# Substitutions in a minibinder against bacteriocin transport accessory protein

The target is the bacteriocin transport accessory protein from Bacilli.

Target sequence: MGIIKGNIETGGIKELHAKRLVSLLKSNKKYYLYIGFQECPYCRDFSETLREFSSNANLPIYYFNLNSGNSKLNESDKKFIEKVLNESVNLRGTPTFLKIEKKKIIAKFEGSQTTIRDLNDIN

Starting binder sequence: QPFSREAIRRAIAILLFLDDASEEEKRAARQVFVDYTARHLREPRAVRYRERGGREPVDISLA

Predicted complex (target, then binder):
């Protein structure tokens, strides 16, 4: 049982499945998006920083868990989320932490070396 | 190549689109991201987009 898997939503972080991620990405909302998964040791290291940041975060924090799978997406949504992850996010390593505002990526942090100061600087 | 954009695209496709992927295939696909971090992201790495005087924010709606 990992810290991230074992209660993201009670720590103020809301876990998303792919369908809800598509809806969120198409919205004009402001939020943080964390991409990772439980079995990733770097994601476990980052979880301490993430929980500390979440206690004073100024925007909702969403978690896209790479373990959650892809069920219930139509082809258009699959193409959209694939293109966003590959091209806009340029997803390549986990953890990845994003600040997104009105369909724009404002900041991206990659790797477990991301510090609470790094996150507070974009809060 | 194990860390090319093409390898990453394939891993994403397996995780998001291959409904019948085995647990072993899914685990291998997720491992691509762990391996990338282990090799390339051991130091702090941040990209901050500035609306003026710097790099423009990346627009998701054009993806």

All structures and binding effects are computed rather than measured, and they may be mistaken.

## Trial 1

In the variant combining Phe17 to Leu and Phe33 to Ile, the predicted interaction with the target is weakened. Leu17 keeps the old packing, but Ile33 loses target Leu66, Leu91 and Arg92 and a backbone hydrogen bond to Thr94. The shorter, branched side chain probably fills this site less well. The starting design remains the incumbent.

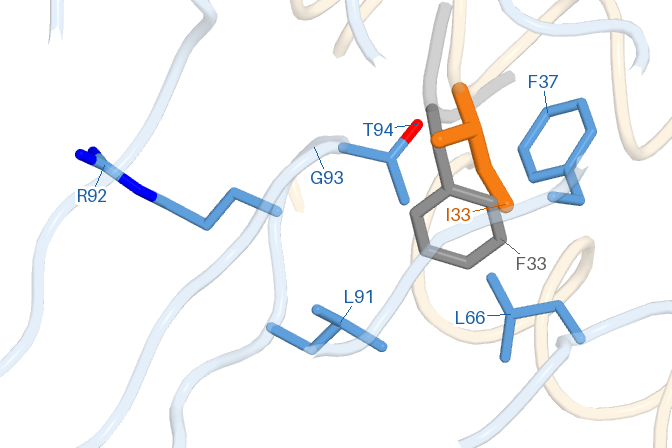
Phe33 to Ile, with the old side chain gray, the new one orange and target residues, including Leu66, Leu91 and Thr94, blue. The close-ups each come from a single predicted structure, whose polar contacts are dashed; the text goes by what most predictions agree on, which may be fewer bonds.

## Trial 2

Ala46 to Ile with Ile60 to Leu amounts to a predicted improvement. On the binder's strand, Ile46 keeps target Phe109 and also reaches Asp118, while Leu60 gives up target Leu25 and Val84. Fuller packing at position 46 may outweigh that loss, although neither substitution is tested alone. Both enter the incumbent.

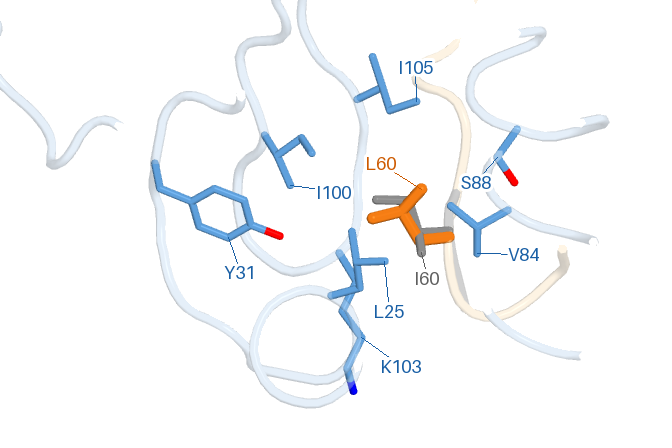
Ile60 to Leu among target Leu25, Val84, Ile100 and Ile105.

## Trial 3

The outcome of Leu41 to Phe for modelled engagement of the target is a loss. This loop residue still lies against target Glu110 and Gly111 and adds Arg92, but nearby binder Pro44 loses target Thr114. The ring may shift the loop to make room for itself.

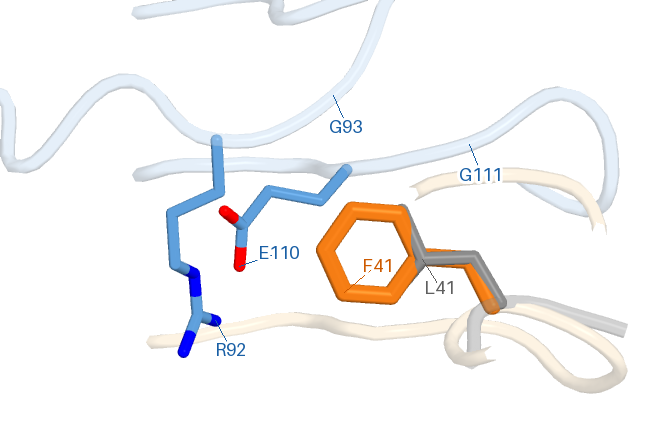
Leu41 to Phe beside target Arg92, Glu110 and Gly111.

## Trial 4

With Phe33 to Ser and Asp59 to Gln installed, the design is expected to prove a far inferior binder. Ser33 hydrogen-bonds to target Thr94 but abandons Leu66, Leu91 and Arg92. Gln59 adds hydrogen bonds to target Ser88 and Lys103. These polar gains apparently cannot replace the burial of a hydrophobic ring.

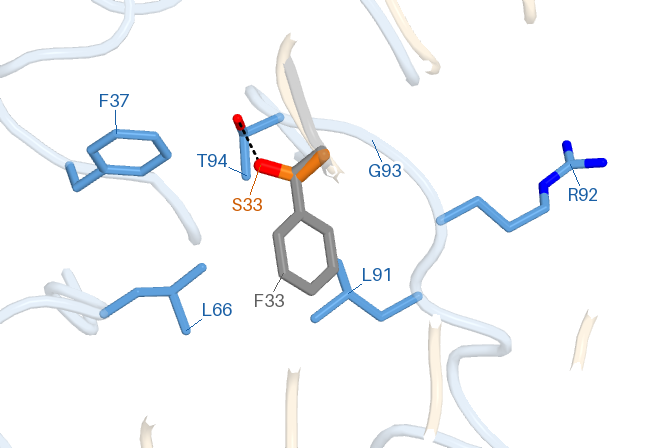
Phe33 to Ser near target Leu66, Leu91 and Thr94.

## Trial 5

In the variant carrying Leu15 to Phe, Arg30 to Tyr and Arg45 to Asn, the computed interaction is greatly weakened. Phe15 gains packing, and Asn45 removes a positive charge near target Arg92, both seemingly helpful. Tyr30, however, loses arginine's hydrogen bond to target Asn67. The contacts do not clearly explain so large a decline.

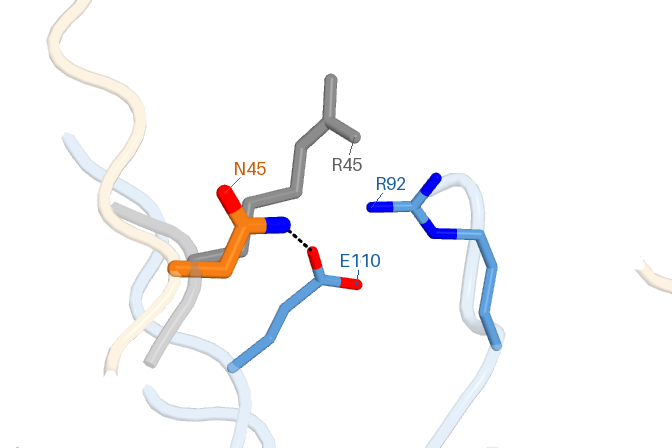
Arg45 to Asn beside target Arg92 and Glu110.

## Trial 6

Val32 to Asp, Tyr36 to Asp and Tyr49 to Phe add up to a large predicted setback. Phe49 retains its backbone bond to target Ile106, but neither aspartate in the second helix holds a contact. Losing Tyr36, which hydrogen-bonds to target Arg92 and rests against Arg92 and Gly93, is a plausible cause.

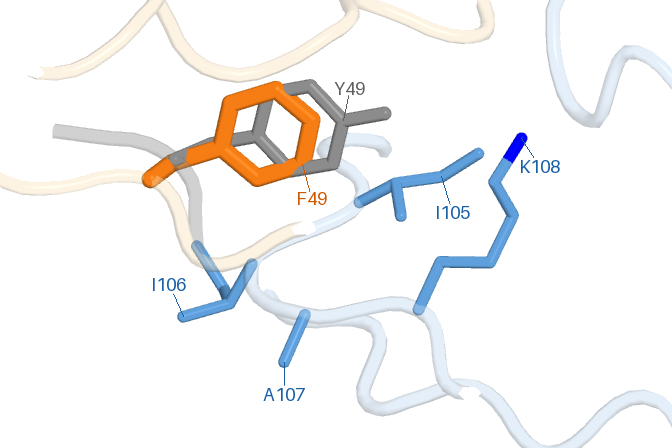
Tyr49 to Phe along target Ile105, Ile106 and Ala107.

## Trial 7

For predicted engagement, the outcome of Arg9 to Tyr, Leu15 to Tyr and Pro44 to Ser is a loss. Tyr15 gains hydrogen bonds, as does Ser44 along target Glu110 to Thr114, but Tyr9 forfeits salt bridges to target Glu82 and Glu87. The new bonds may not repay the lost charge pairing and proline rigidity.

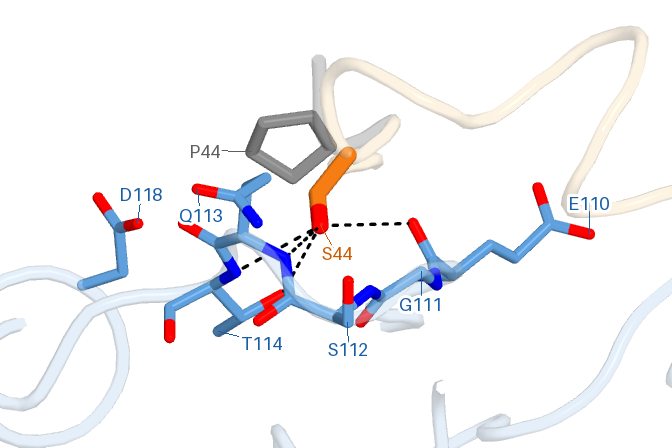
Pro44 to Ser beside target Glu110 through Thr114.

## Trial 8

With Thr37 to Ser and Val47 to Ile in place, the model yields an inferior binder. Ser37 still meets target Tyr42 and bonds to the Thr94 backbone, and Ile47 still pairs with target Lys108. These contacts leave the result unexplained, though threonine's methyl group may help seat the helix.

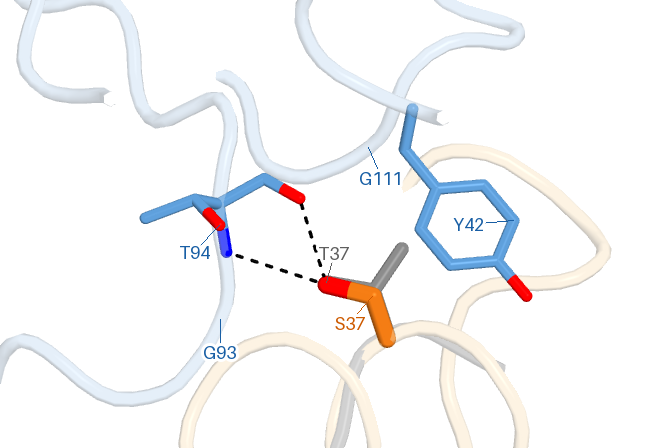
Thr37 to Ser near target Tyr42 and Thr94.

## Trial 9

In the variant pairing Thr37 to Ser with Leu41 to Phe, the modelled interaction is weakened. Ser37 keeps its partners and Phe41 adds target Gly93, while binder Arg9 loses both salt bridges. Since Phe41 is unfavorable alone, the serine need not be responsible.

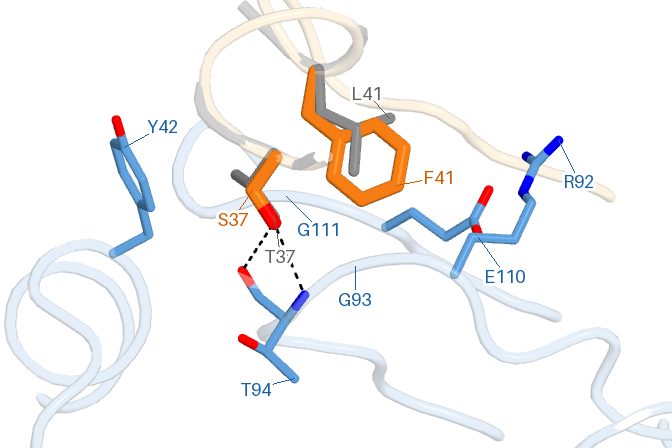
Leu41 to Phe and Thr37 to Ser with target Tyr42, Gly93 and Glu110.

## Trial 10

Taken together, Arg9 to Gln and Leu60 to Glu are a predicted setback. Neutral Gln9 cannot form arginine's salt bridges. Glu60 leaves target Ile100 and Ile105 and loses the backbone bond to Lys103, probably because a carboxylate is costly to bury in this hydrophobic patch.

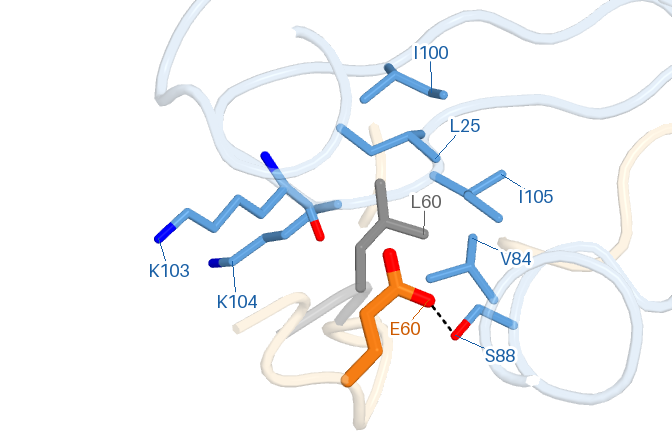
Leu60 to Glu near target Ile100, Lys103 and Ile105.

## Trial 11

The result of Arg5 to Trp, Glu51 to Gln and Leu60 to Phe is a loss of computed engagement. Phe60 reaches further, to target Leu25, Val84 and Ser88. However, Trp5 drops hydrogen bonds to target Asn86, Asn90 and Leu91, and Gln51 drops a salt bridge to target Lys104. The polar losses may dominate.

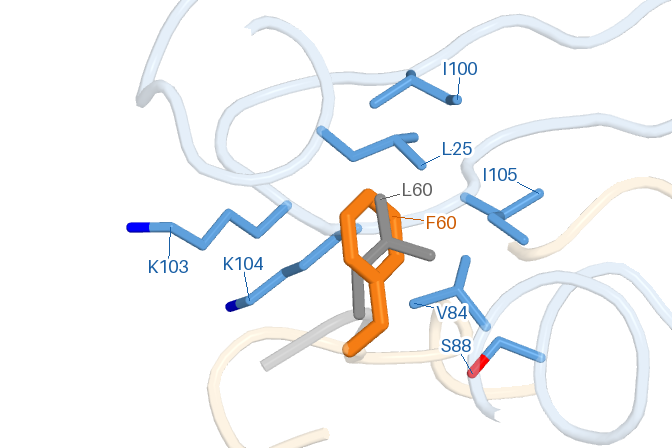
Leu60 to Phe among target Leu25, Val84, Ser88 and Ile105.

## Trial 12

Once Leu41 to Phe, Pro44 to Gly and Leu60 to Ile are installed, binding is expected to be poorer. Ile60 regains target Leu25 and Val84, but Phe41 loses target Gly111, and Gly44 largely withdraws from target Gln113 and Thr114. Flexible glycine may further loosen a loop already disturbed by the ring.

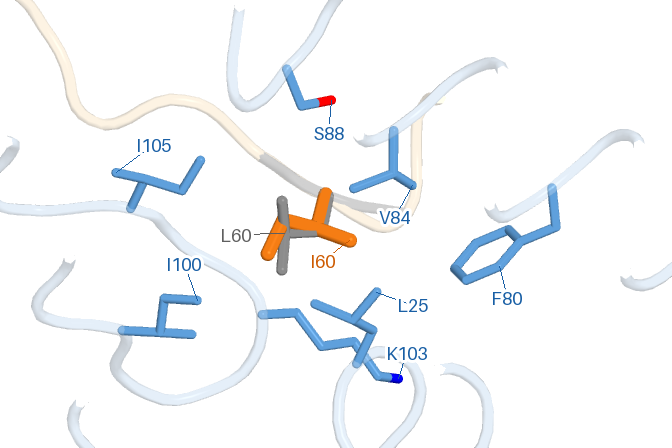
Leu60 to Ile among target Leu25, Val84 and Ile100.

## Trial 13

In the variant with Phe33 to Met, Leu41 to Phe and Arg42 to Pro, the predicted interaction is weakened. Met33 preserves most of the ring's contacts but misses target Leu66, Phe41 again loses target Gly111, and position 42 stays peripheral. The presence of Phe41 prevents a separate verdict on methionine.

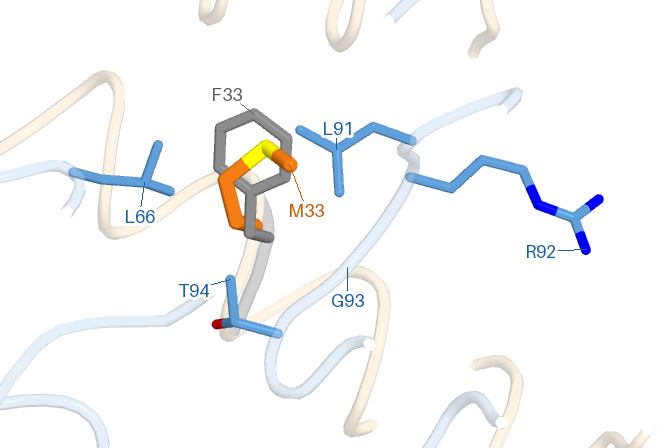
Phe33 to Met near target Leu66, Leu91 and Arg92.

## Trial 14

Phe3 to Val, Val34 to Ile and Val47 to Ile sum to a predicted improvement. Val3 has no lasting contact, and Ile47 keeps the same backbone pairing. Ile34, in the second helix, adds target Pro41 to Phe37, Cys40 and Tyr42, so its extra carbon plausibly fills this nonpolar patch better, though its effect is not isolated. All three join the incumbent.

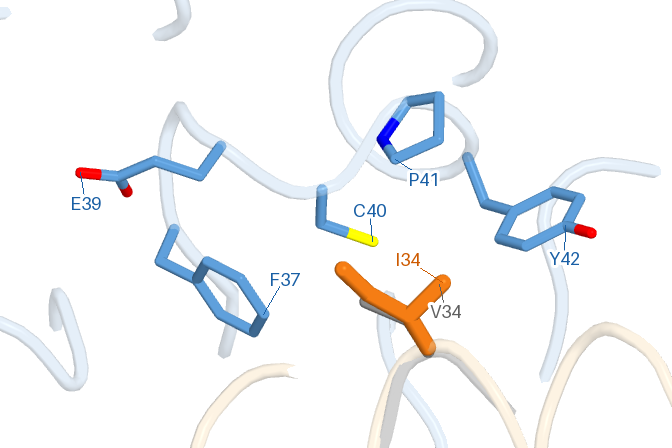
Val34 to Ile against target Phe37, Cys40, Pro41 and Tyr42.

## Trial 15

The outcome of Leu41 to Met for modelled engagement is a large loss. Met41 adds target Gly93 to Glu110 and Gly111, yet binder Ile34 loses target Tyr42 and binder Pro44 loses target Thr114. As with phenylalanine, a longer side chain seems to unseat its neighbors.

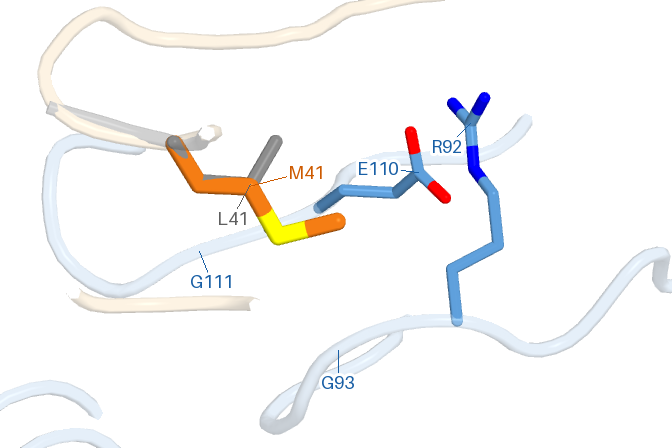
Leu41 to Met beside target Gly93, Glu110 and Gly111.

## Trial 16

With Arg5 to Val, Ala38 to Gly and Leu41 to Phe installed, the design is predicted to be a much poorer binder. Val5 loses hydrogen bonds to target Asn90 and Leu91, Gly38 only grazes target Tyr42, and Phe41 trades target Gly111 for Arg92 and Gly93. Glycine may also destabilize the second helix.

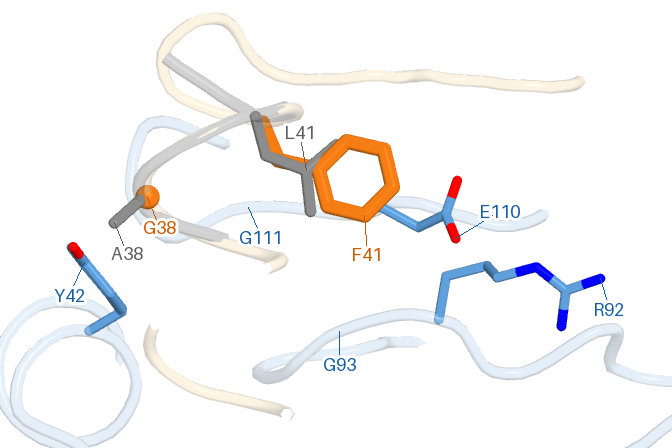
Leu41 to Phe and Ala38 to Gly with target Tyr42, Arg92 and Glu110.

## Trial 17

In the variant bearing Leu18 to Asp, Tyr36 to Ser and Pro57 to Ala, the computed interaction is weakened. Position 18 stays off the interface, and Ala57 loses target Ile106. Ser36 bonds to the backbone of target Arg92 but lacks tyrosine's packing, again suggesting that the ring matters.

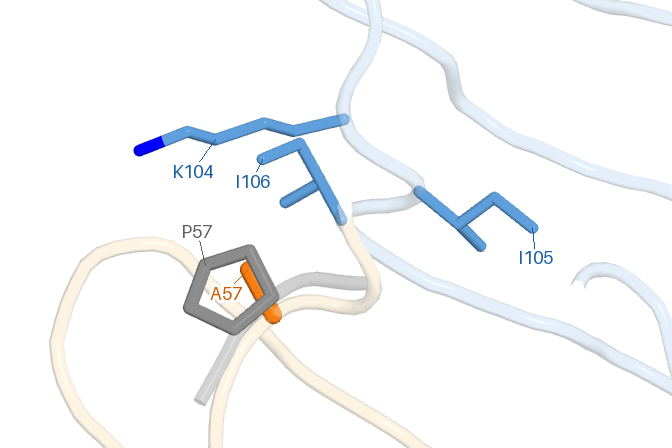
Pro57 to Ala beside target Lys104, Ile105 and Ile106.

## Trial 18

The verdict on Val58 to Pro is a predicted improvement. Pro58 keeps target Ser88 and Ile105, including the backbone bond to Ile105, which proline can accept through its carbonyl. Binder Leu60 gains target Leu25, while binder Pro57 loses target Ile106. The new ring may hold this loop in its bound shape, and it passes into the incumbent.

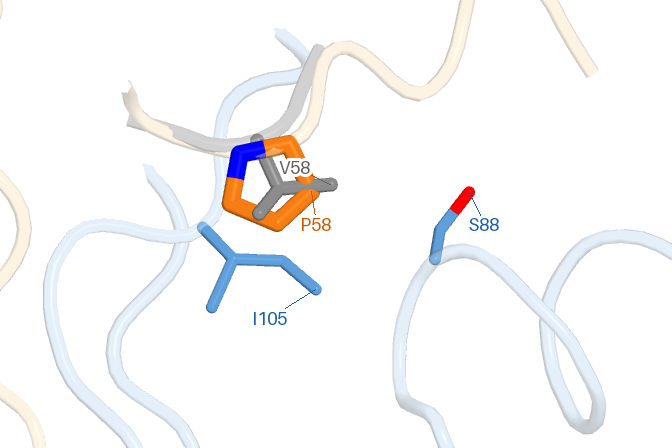
Val58 to Pro against target Ser88 and Ile105.

## Trial 19

The effect of Gln31 to Ala, Leu41 to Phe and Ile46 to Ala on predicted engagement is a loss. Position 31 has no stable contact either way. Phe41 adds target Arg92 and Gly93 as binder Pro44 leaves target Thr114, and Ala46 no longer reaches target Asp118. Both changes may contribute.

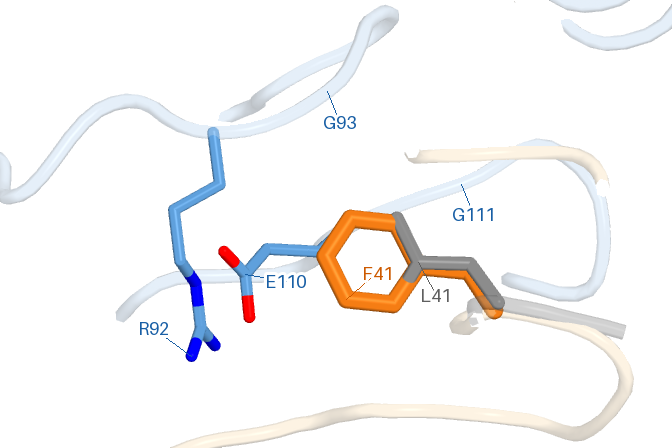
Leu41 to Phe among target Arg92, Gly93, Glu110 and Gly111.

## The final design and what the target favors

The best design is that of trial 18, predicted to bind far better than the start, with a confidently modelled interface. It carries Phe3 to Val, Val34 to Ile, Ala46 to Ile, Val47 to Ile, Val58 to Pro and Ile60 to Leu.

Final binder sequence: QPVSREAIRRAIAILLFLDDASEEEKRAARQVFIDYTARHLREPRIIRYRERGGREPPDLSLA

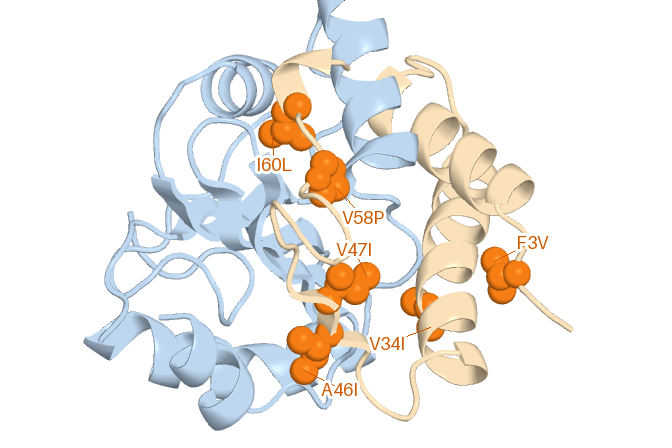
The final complex, with the target pale blue, the binder pale orange and side chains that differ from the start as orange spheres.

The predictions favor a closely packed second helix: aromatic Phe33 against target Leu66 and Leu91, aliphatic Ile34 against target Pro41 and Tyr42, Tyr36 against target Arg92, and Thr37 bonded to target Thr94. They also favor backbone pairing along target Lys103 to Glu110, with hydrophobic Ile46 on target Phe109, rigid Pro58, and a nonpolar residue at binder position 60. Binder Arg5 and Arg30 supply hydrogen bonds that appear worth keeping.

The clearest change to avoid is replacing binder Leu41 with phenylalanine or methionine, even though each can touch more of the target. Combined substitutions also argue, less directly, against small polar residues at binder positions 33 and 36, a negative charge at 60, and removing proline at 44.